# Design review: a nanobody against a cyanobacterial DUF86 protein

The binder covered a largely helical surface of a DUF86 domain-containing protein from Cyanobacteriota. Two stretches of the target chain met there, mixing hydrophobic side chains with glutamines and glutamates beside a short polar loop.

Target sequence: MERDKQSILDIVDSIHLIFEYLQSTNWENFEQNTKDQDAVIRRLTIIGEATKRLSHEFRSRNPEIPWRKMAGLRDIIVHEYDDLKLDIIRQIIEVELPAVLQSLQPLLPPPPENQSND

Starting nanobody (VHH) sequence: EVQLVESGGGLVQPGRSLTLSCAASGFTFFPYRMGWYRQAPGKQRELVAAIIYTVTKYADSVKGRFTISRDNAKNSIYLQMNSLRPEDTALYYCAARVILGGEPAYWGQGTQVTVSS

Folding the sequences together gives this model.
Amino acid sequence: MERDKQSILDIVDSIHLIFEYLQSTNWENFEQNTKDQDAVIRRLTIIGEATKRLSHEFRSRNPEIPWRKMAGLRDIIVHEYDDLKLDIIRQIIEVELPAVLQSLQPLLPPPPENQSND
Amino acid sequence: EVQLVESGGGLVQPGRSLTLSCAASGFTFFPYRMGWYRQAPGKQRELVAAIIYTVTKYADSVKGRFTISRDNAKNSIYLQMNSLRPEDTALYYCAARVILGGEPAYWGQGTQVTVSS
């Protein structure tokens, strides 16, 4: 099965982890918690690297997905974590990641749970 | 105009089940944290369950008994409430919050759930 499918799973899993981290917090708390900020940035880096591993052919077949933006997620936040950079991270979390997940859902391989070794 | 409309509340005996529904109009759920909140008389409103896309979270008091789900095609979320207890008696609200927001931006009018023998 393709490296492209595994890279898509890595992206989706990383987005899900970001949402798990953020279920119990709000903006005020997130702004004050560098540990949570660092955890999110690490997941964004993983998303960027997984996107870079996608073949050109796979990306060409799905042009509606912002592959270039996704590949550069870490670079967007390369500056210090000030209020402006945190606003960019917030935009990514609240707008970009949900849209990416919705677009990626049809590309996911079938879940293995129905084939769970029984 | 944005509306959230809850339904499915009622009077039930302890140990029984109910399913609450919340339908949205005027916006789509997918960029929001959708949640069920409840408020018993004289108490503060509390989060019961939340969902961001497929990622769920539950209050400790309802874990294992309640399940939140969503249907994007119907622009709806649901709360399956099993093994209901008198302590679950409350007005239940559907709400939409920006993922890192403070207070929900939109609220429904609420649907009453009463658990009494």
């Amino acid at each position: 099965m393709e490296r492209d499918k595994q890279s898509i799973l890595d992206i989706v899993d990383s987005i899900h982890l970001i949402f798990e981290y953020l279920q119990s917090t709000n903006w005020e708390n997130f702004e004050q918690n560098t540990k949570d900020q660092d955890a999110v940035i690490r997941r964004l880096t993983i998303i960027g690297e997984a996107t870079k591993r996608l073949s050109h052919e796979f990306r060409s077949r799905n042009p509606e997905i912002p592959w270039r933006k996704m590949a550069g997620l870490r670079d967007i936040i390369v500056h210090e974590y000030d209020d402006l950079k945190l606003d960019i991270i917030r935009q990514i979390i609240e707008v970009e990641l949900p849209a990416v997940l919705q677009s990626l859902q049809p590309l996911l391989p079938p879940p293995p749970e129905n084939q769970s070794n029984d | 105009e944005v509306q959230l409309v809850e339904s499915g509340g009622g009077l039930v005996q302890p140990g029984r089940s109910l399913t609450l529904s919340c339908a949205a109009s005027g916006f789509t759920f997918f960029p929001y944290r959708m949640g069920w909140y409840r408020q018993a008389p004289g108490k503060q409103r509390e989060l019961v369950a939340a969902i961001i896309y497929t990622v769920t979270k539950y209050a400790d008091s309802v874990k294992g008994r309640f399940t939140i789900s969503r249907d994007n095609a119907k622009n709806s979320i649901y709360l399956q409430m099993n093994s209901l207890r008198p302590e679950d008696t409350a007005l239940y609200y559907c709400a939409a919050r920006v993922i890192l927001g403070g207070e929900p931006a939109y609220w429904g009018q609420g649907t009453q759930v009463t658990v009494s023998s």

Numbering ran sequentially along each chain, with no antibody scheme. The binder's CDR1 loop lay over target Pro98, Ala99 and Gln102. CDR2 covered the target from His16 to Ser24 and reached Leu101 and Gln102, while CDR3 settled around target Leu22, Trp27, Ile93 and Glu94.

All structures and binding verdicts were computed, and none was checked by experiment. Each candidate was made from, and compared with, the best design so far, called the incumbent.

## CDR2 and CDR3 along the target helices

Candidate 1 carried Tyr53Gly/Val55Ser. Tyr53 had rested against target Leu101 and Gln102, and Val55 against target His16, Phe19 and Glu20. Due to this pair, the predicted interaction was severely undermined. No reliable pose emerged, plausibly because both substitutions removed packing surface.

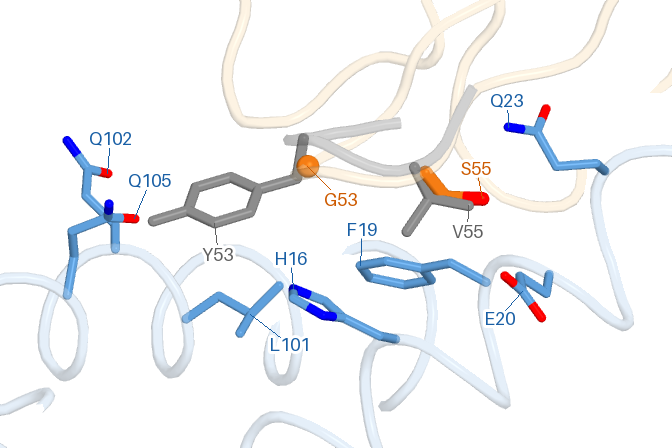
Tyr53Gly/Val55Ser laid onto the incumbent's pose near target His16, Phe19 and Leu101, with old side chains gray, new ones orange and target residues blue. Here and below, any dashes link polar atoms that lie close in one sampled model; the text goes by what most predictions agree on, which may be fewer bonds.

Candidate 2, Ile52Leu/Ile99Phe, changed two isoleucines that shared target Phe19, the first also touching target Gln23 and the second Glu94. The bottom line was far poorer predicted binding. The binder could not be placed with confidence, suggesting that hydrophobicity without the matching shape was insufficient at one or both positions.

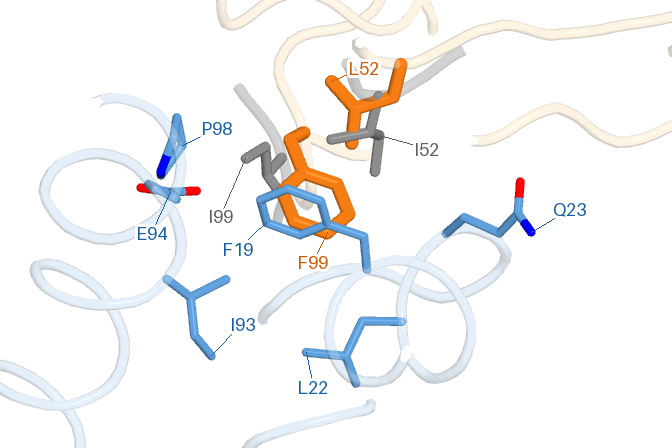
Ile52Leu/Ile99Phe beside target Phe19, Gln23 and Glu94.

Candidate 3, Val55Tyr/Val98Arg, replaced the valines lying on the target's His16 helix and on its Glu94, respectively. This variant was predicted to engage the target far less strongly than the incumbent did. Its pose was uncertain, and crowding by either larger side chain was only a possibility.

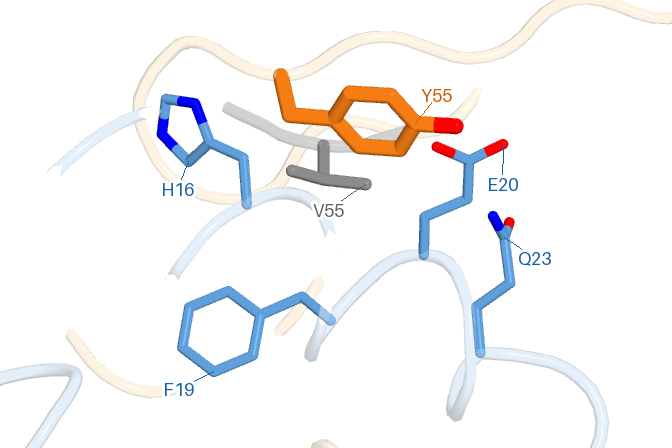
Val55Tyr beside target His16, Phe19, Glu20 and Gln23.

Candidate 4 carried Thr54Ser/Val55Thr. Thr54 had hydrogen-bonded to target His16, and Val55 had supplemented its packing with a backbone hydrogen bond to target Gln23. The pair left the modelled hold on the target much looser. No dependable contacts remained to explain so large a loss from such conservative changes.

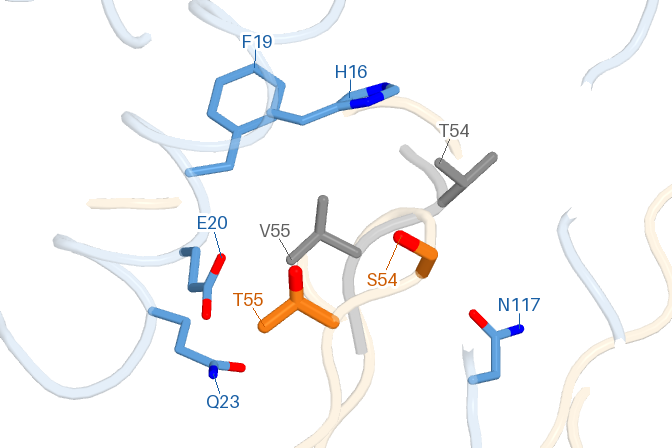
Thr54Ser/Val55Thr beside target His16, Phe19, Glu20 and Gln23.

## Around target Trp27 and Glu94

Candidate 5 was Leu100Asn. The leucine had nestled among target Leu22, Asn26, Trp27 and Ile93, its backbone hydrogen-bonding to the target's Trp27 backbone and Glu94. The prediction marked this variant as strongly affinity-lowering. It had no settled pose, probably because a polar amide suited this largely hydrophobic patch poorly.

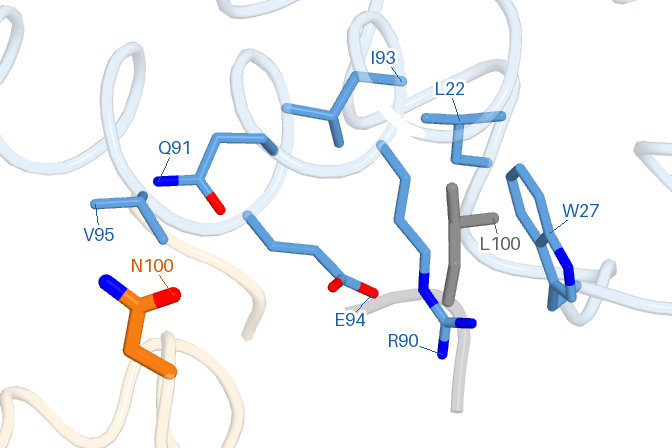
Leu100Asn laid onto the incumbent's pose near target Leu22, Trp27 and Ile93.

Candidate 6, Leu100Phe/Gly102Phe, changed that leucine and a glycine that had grazed target Asn26. With the two rings added, the computed interaction was greatly weakened. No trustworthy pose resulted, and excess bulk near the target loop was a reasonable suspicion.

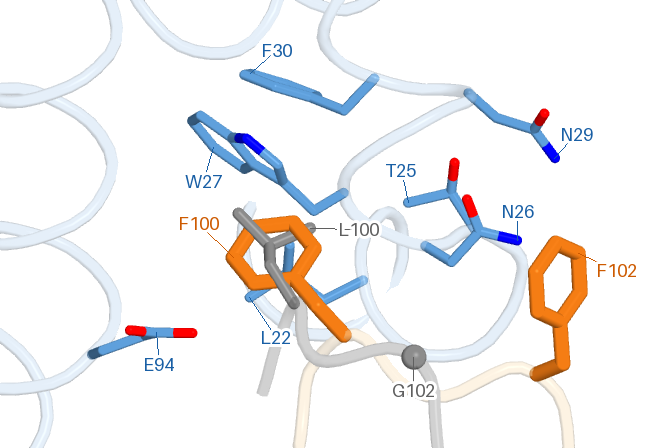
Leu100Phe/Gly102Phe beside target Leu22, Asn26 and Trp27.

Candidate 7, Val98Arg/Leu100Asp, put charges in place of the valine on target Glu94 and the leucine by target Trp27. The upshot was much poorer predicted binding. Placement was unreliable, but burying a carboxylate near the target's acidic Glu94 would probably have been costly.

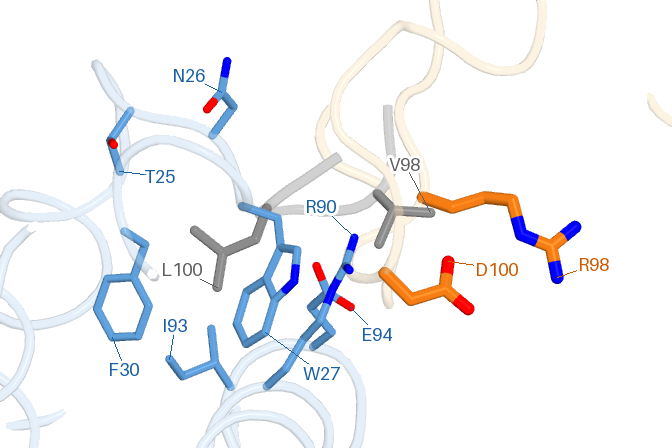
Val98Arg/Leu100Asp laid onto the incumbent's pose near target Trp27, Arg90 and Glu94.

Candidate 8, Ile52Val/Val98Ser, trimmed one side chain lying on target Phe19 and Gln23 and another on target Glu94. The variant was expected to engage the target less strongly than the incumbent. Its pose was unresolved, and reduced packing at either site could have contributed.

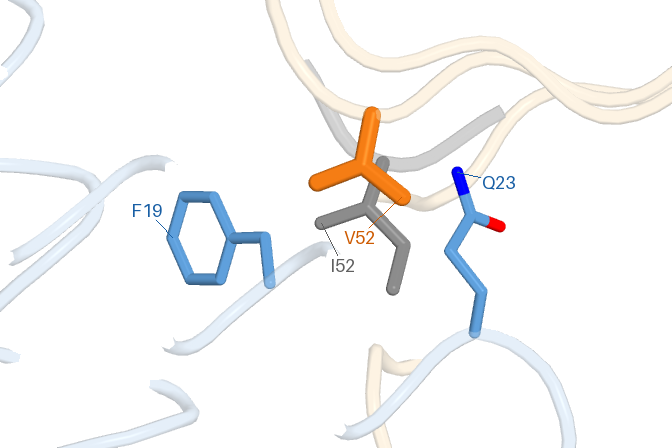
Ile52Val beside target Phe19 and Gln23.

Candidate 9 made Leu100Phe alone, where leucine had fitted against target Leu22, Trp27 and Ile93. It left the predicted hold looser. Again there was no credible pose, perhaps because the site preferred leucine's shape to a flat ring. The loss was smaller than in candidate 6, implying that Gly102Phe had added harm there.

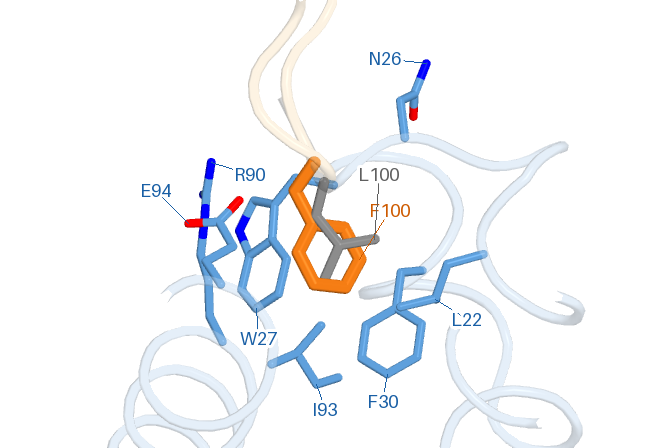
Leu100Phe beside target Leu22, Trp27, Phe30 and Ile93.

Candidate 10, Val98Leu, lengthened the side chain resting on target Glu94. It was annotated as strongly affinity-enhancing in the prediction and became the incumbent. Leu98 itself only brushed target Glu94. Elsewhere, binder Pro31 gained target Pro98, binder Ile99 gained target Leu22, and binder Arg33 shifted its hydrogen bond from the backbone of target Gln23 to the side chain. The benefit therefore seemed indirect, possibly a better seating of the loops.

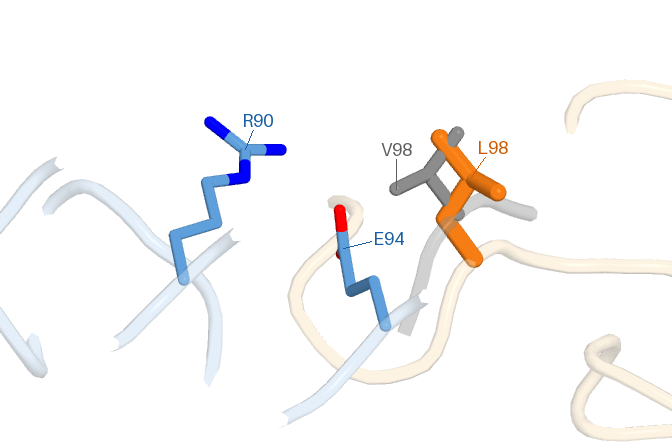
Val98Leu beside target Arg90 and Glu94.

Candidate 11 carried Tyr53Phe/Leu100Ile. In the new incumbent, Tyr53 hydrogen-bonded to the target's Gln105 and Leu101 backbone, and Leu100 had added target Phe30 to its neighbours. Owing to the pair, the predicted interaction was badly undermined. No firm pose survived, and either the missing hydroxyl or the altered branching could have been responsible.

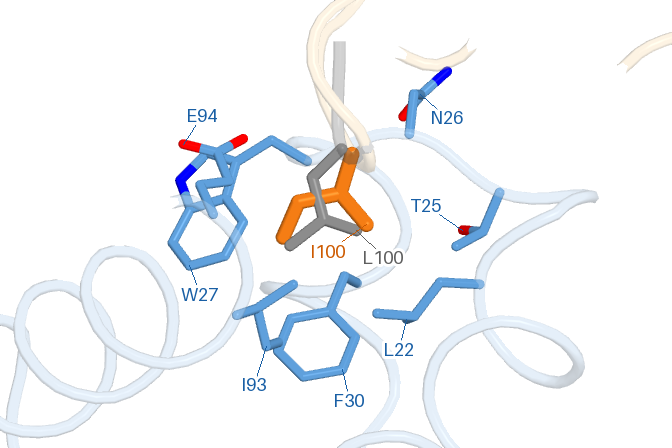
Leu100Ile beside target Leu22, Trp27, Phe30 and Ile93.

## CDR1 and CDR2 between target Pro98 and Gln23

Candidate 12 carried Pro31Lys/Lys57Arg. Pro31 had touched target Pro98, while Lys57 had lain along target Gln23 and hydrogen-bonded to target Ser24. The bottom line was improved predicted binding, and both substitutions were carried forward. Lys31 skimmed target Glu94, Val95 and Pro98, and Arg57 kept only the Gln23 contact. Binder Tyr53 gained target Phe19 and switched its hydrogen bond from target Gln105 to Gln102, while binder Phe30 lost target Ala99. These mixed changes did not clearly explain the gain.

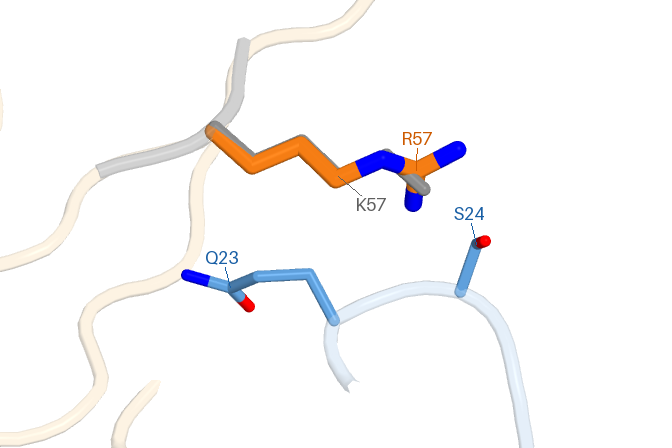
Lys57Arg beside target Gln23 and Ser24.

Candidate 13, Tyr53Ile/Val55Asp, replaced the ring spanning target Phe19, Leu101 and Gln102 and the valine on target His16, Phe19 and Glu20. As modelled, it engaged the target less strongly than the incumbent did. Ile53 reached only target Leu101. Asp55 lost target Glu20 but hydrogen-bonded to target His16, which binder Thr54 released, and binder Asn72 bonded to target Gln102. The new bonds may have partly offset the lost packing.

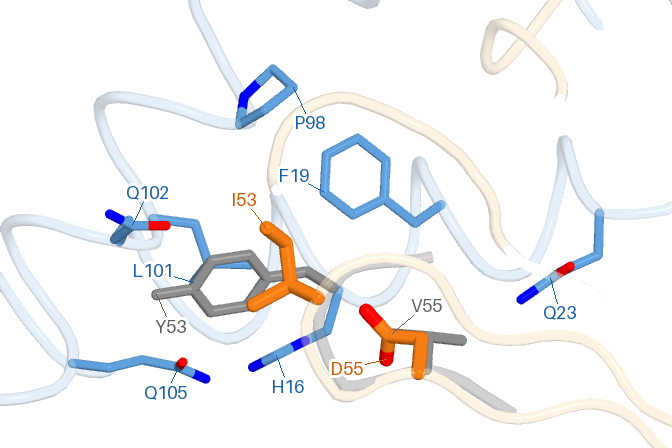
Tyr53Ile/Val55Asp beside target His16, Phe19, Leu101 and Gln102.

Candidate 14, Arg57Lys/Leu98Pro, changed the arginine on target Gln23 and the leucine grazing target Glu94. It left the predicted hold about as it was, so the incumbent stayed. Lys57 recovered its hydrogen bond to target Ser24, binder Tyr53 regained one to target Gln105, and the new proline scarcely met target Glu94. Close packing from binder position 98 appeared unnecessary.

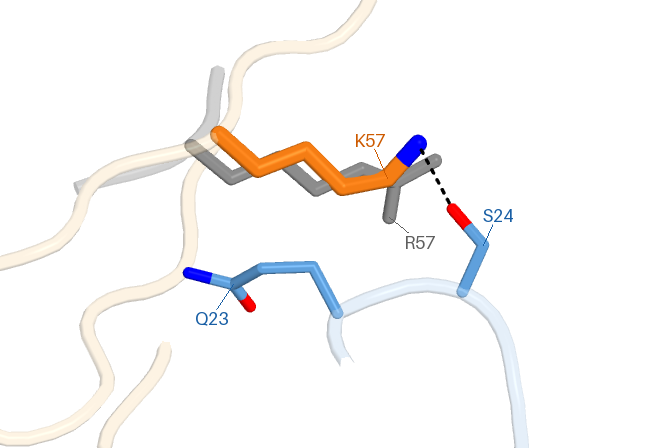
Arg57Lys beside target Gln23 and Ser24.

Candidate 15 carried Phe30Val/Lys31Ala. Binder Phe30 had covered target Pro98 and Gln102, with Lys31 lightly touching target Glu94, Val95 and Pro98. The variant was computed to be sharply affinity-lowering. Val30 kept only target Gln102, Ala31 met target Pro98, and hydrogen bonds to target His16, Gln23 and Gln102 disappeared. Shrinking the two side chains may have unsettled the neighbouring CDR2.

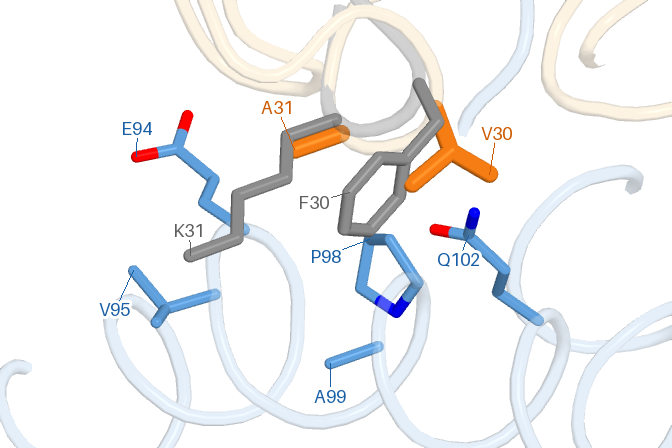
Phe30Val/Lys31Ala beside target Glu94, Pro98 and Gln102.

Candidate 16, Tyr53Leu, altered only the tyrosine that bridged target Phe19 and Leu101 and hydrogen-bonded to target Gln102. Due to this substitution, the modelled interaction was severely weakened. Leu53 lay on target Pro98 and Leu101. In CDR3, Ile99 lost target Leu22 and Ile93, and Leu100 traded packing against target Phe30 for Glu94. Leucine apparently lacked the reach and polar tip needed to tie both target helices to the binder.

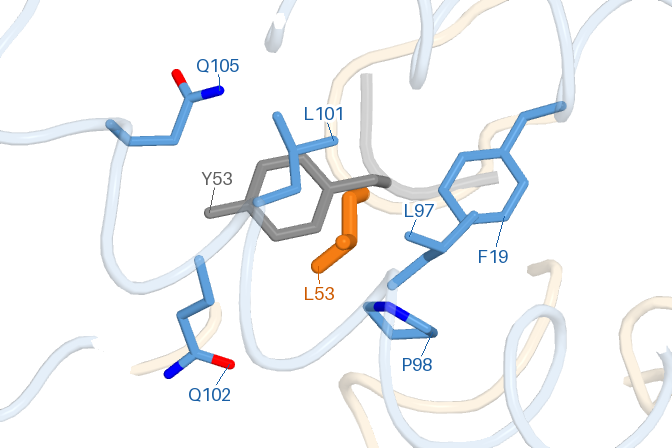
Tyr53Leu beside target Phe19, Pro98, Leu101 and Gln102.

## The edges at target Glu28 and Pro98

Candidate 17 carried Tyr58Arg/Gly102Asp. Tyr58 had made no lasting target contact, and Gly102 had only brushed target Asn26. The net result was improved predicted binding, and the pair entered the incumbent. Asp102 hydrogen-bonded to the backbone of target Trp27 and Glu28, despite the nearby like charge of Glu28. Binder Tyr53 bonded to target Gln105 and the Leu100 backbone to target Arg90, though binder Ile99 lost target Leu22. Carboxylates readily accept backbone hydrogen bonds, making Asp102 a plausible contributor. Arg58 made no steady contact, but its effect was never separated.

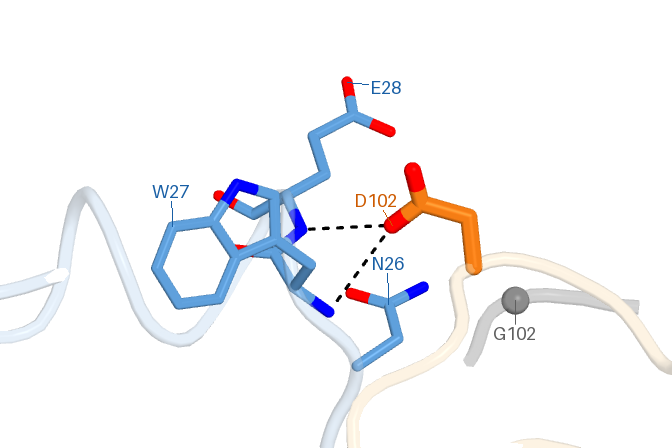
Gly102Asp beside target Asn26, Trp27 and Glu28.

Candidate 18, Phe30Ser, removed the binder's ring from target Pro98 and Gln102. It was predicted to engage the target far less strongly than the incumbent. Ser30 hardly reached target Gln102, whose hydrogen bond with binder Tyr53 vanished. Binder Lys31 and Leu100 also lost packing against target Pro98 and Arg90, respectively. The ring probably helped seat the wider interface, consistent with candidate 15.

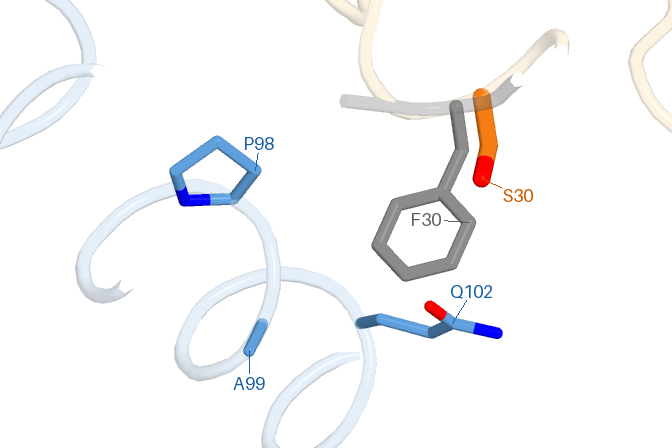
Phe30Ser beside target Pro98, Ala99 and Gln102.

Candidate 19, Lys31His/Asp102Lys, replaced the lysine on target Pro98 and the aspartate bonded to the target's Trp27 and Glu28 backbone. It left the computed hold much looser. His31 retained target Pro98, but Lys102 merely grazed target Asn26 and Glu28. Binder Leu100 lost target Phe30 and its bond to target Arg90, while Tyr53 swapped its bond to target Gln102 for the Leu101 backbone. Backbone bonding may have mattered more than complementing the glutamate's charge, although His31 could have shared the blame.

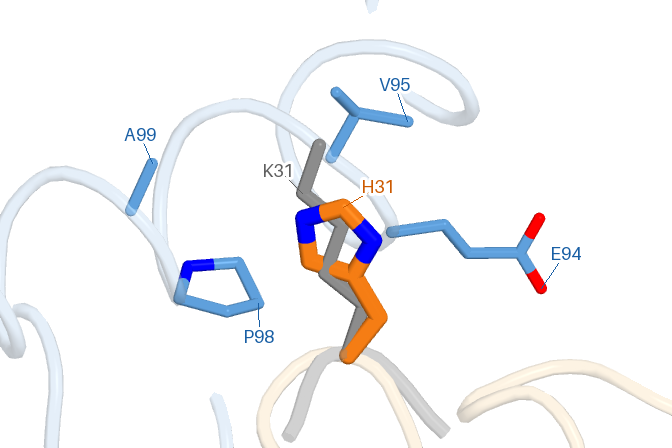
Lys31His beside target Glu94, Val95, Pro98 and Ala99.

## The interface as a whole

The best design in the series was candidate 17, which differed from the start by Pro31Lys/Lys57Arg/Tyr58Arg/Val98Leu/Gly102Asp. It was predicted to bind far better than the start, with a confidently modelled interface.

Final sequence: EVQLVESGGGLVQPGRSLTLSCAASGFTFFKYRMGWYRQAPGKQRELVAAIIYTVTRRADSVKGRFTISRDNAKNSIYLQMNSLRPEDTALYYCAARLILGDEPAYWGQGTQVTVSS

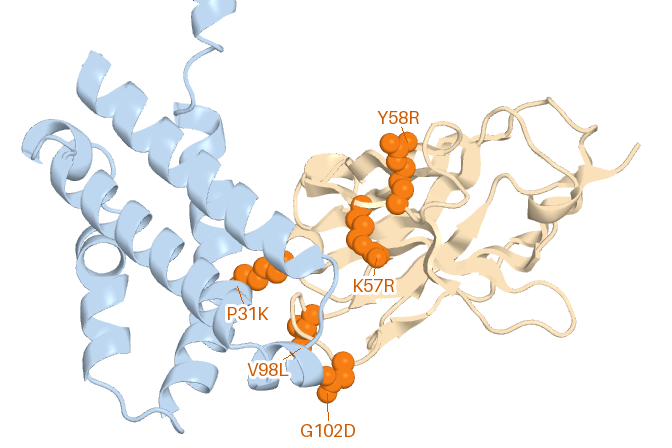
The final complex, with the target pale blue, the binder pale orange and side chains differing from the start as orange spheres.

The predictions favored three binder anchors, each supported by single substitutions: an aromatic Phe30 over target Pro98 and Gln102, a Tyr53 spanning target Phe19 and Leu101 while bonding to nearby glutamines, and an aliphatic Leu100 among target Leu22, Trp27, Phe30 and Ile93. Binder Ile52, Val55 and Ile99 completed the hydrophobic cover around target Phe19, though they were only ever changed in pairs.

At the margins, the predictions preferred leucine to valine at binder position 98 and tolerated proline there alongside Lys57. On paired evidence alone, they favored Lys31 with Arg57, and Arg58 with an Asp102 able to accept hydrogen bonds from the target backbone. They argued against small side chains at binder position 30, aliphatic replacements for Tyr53, polar or aromatic residues at position 100 and, more tentatively, bulky or positive ones at position 102.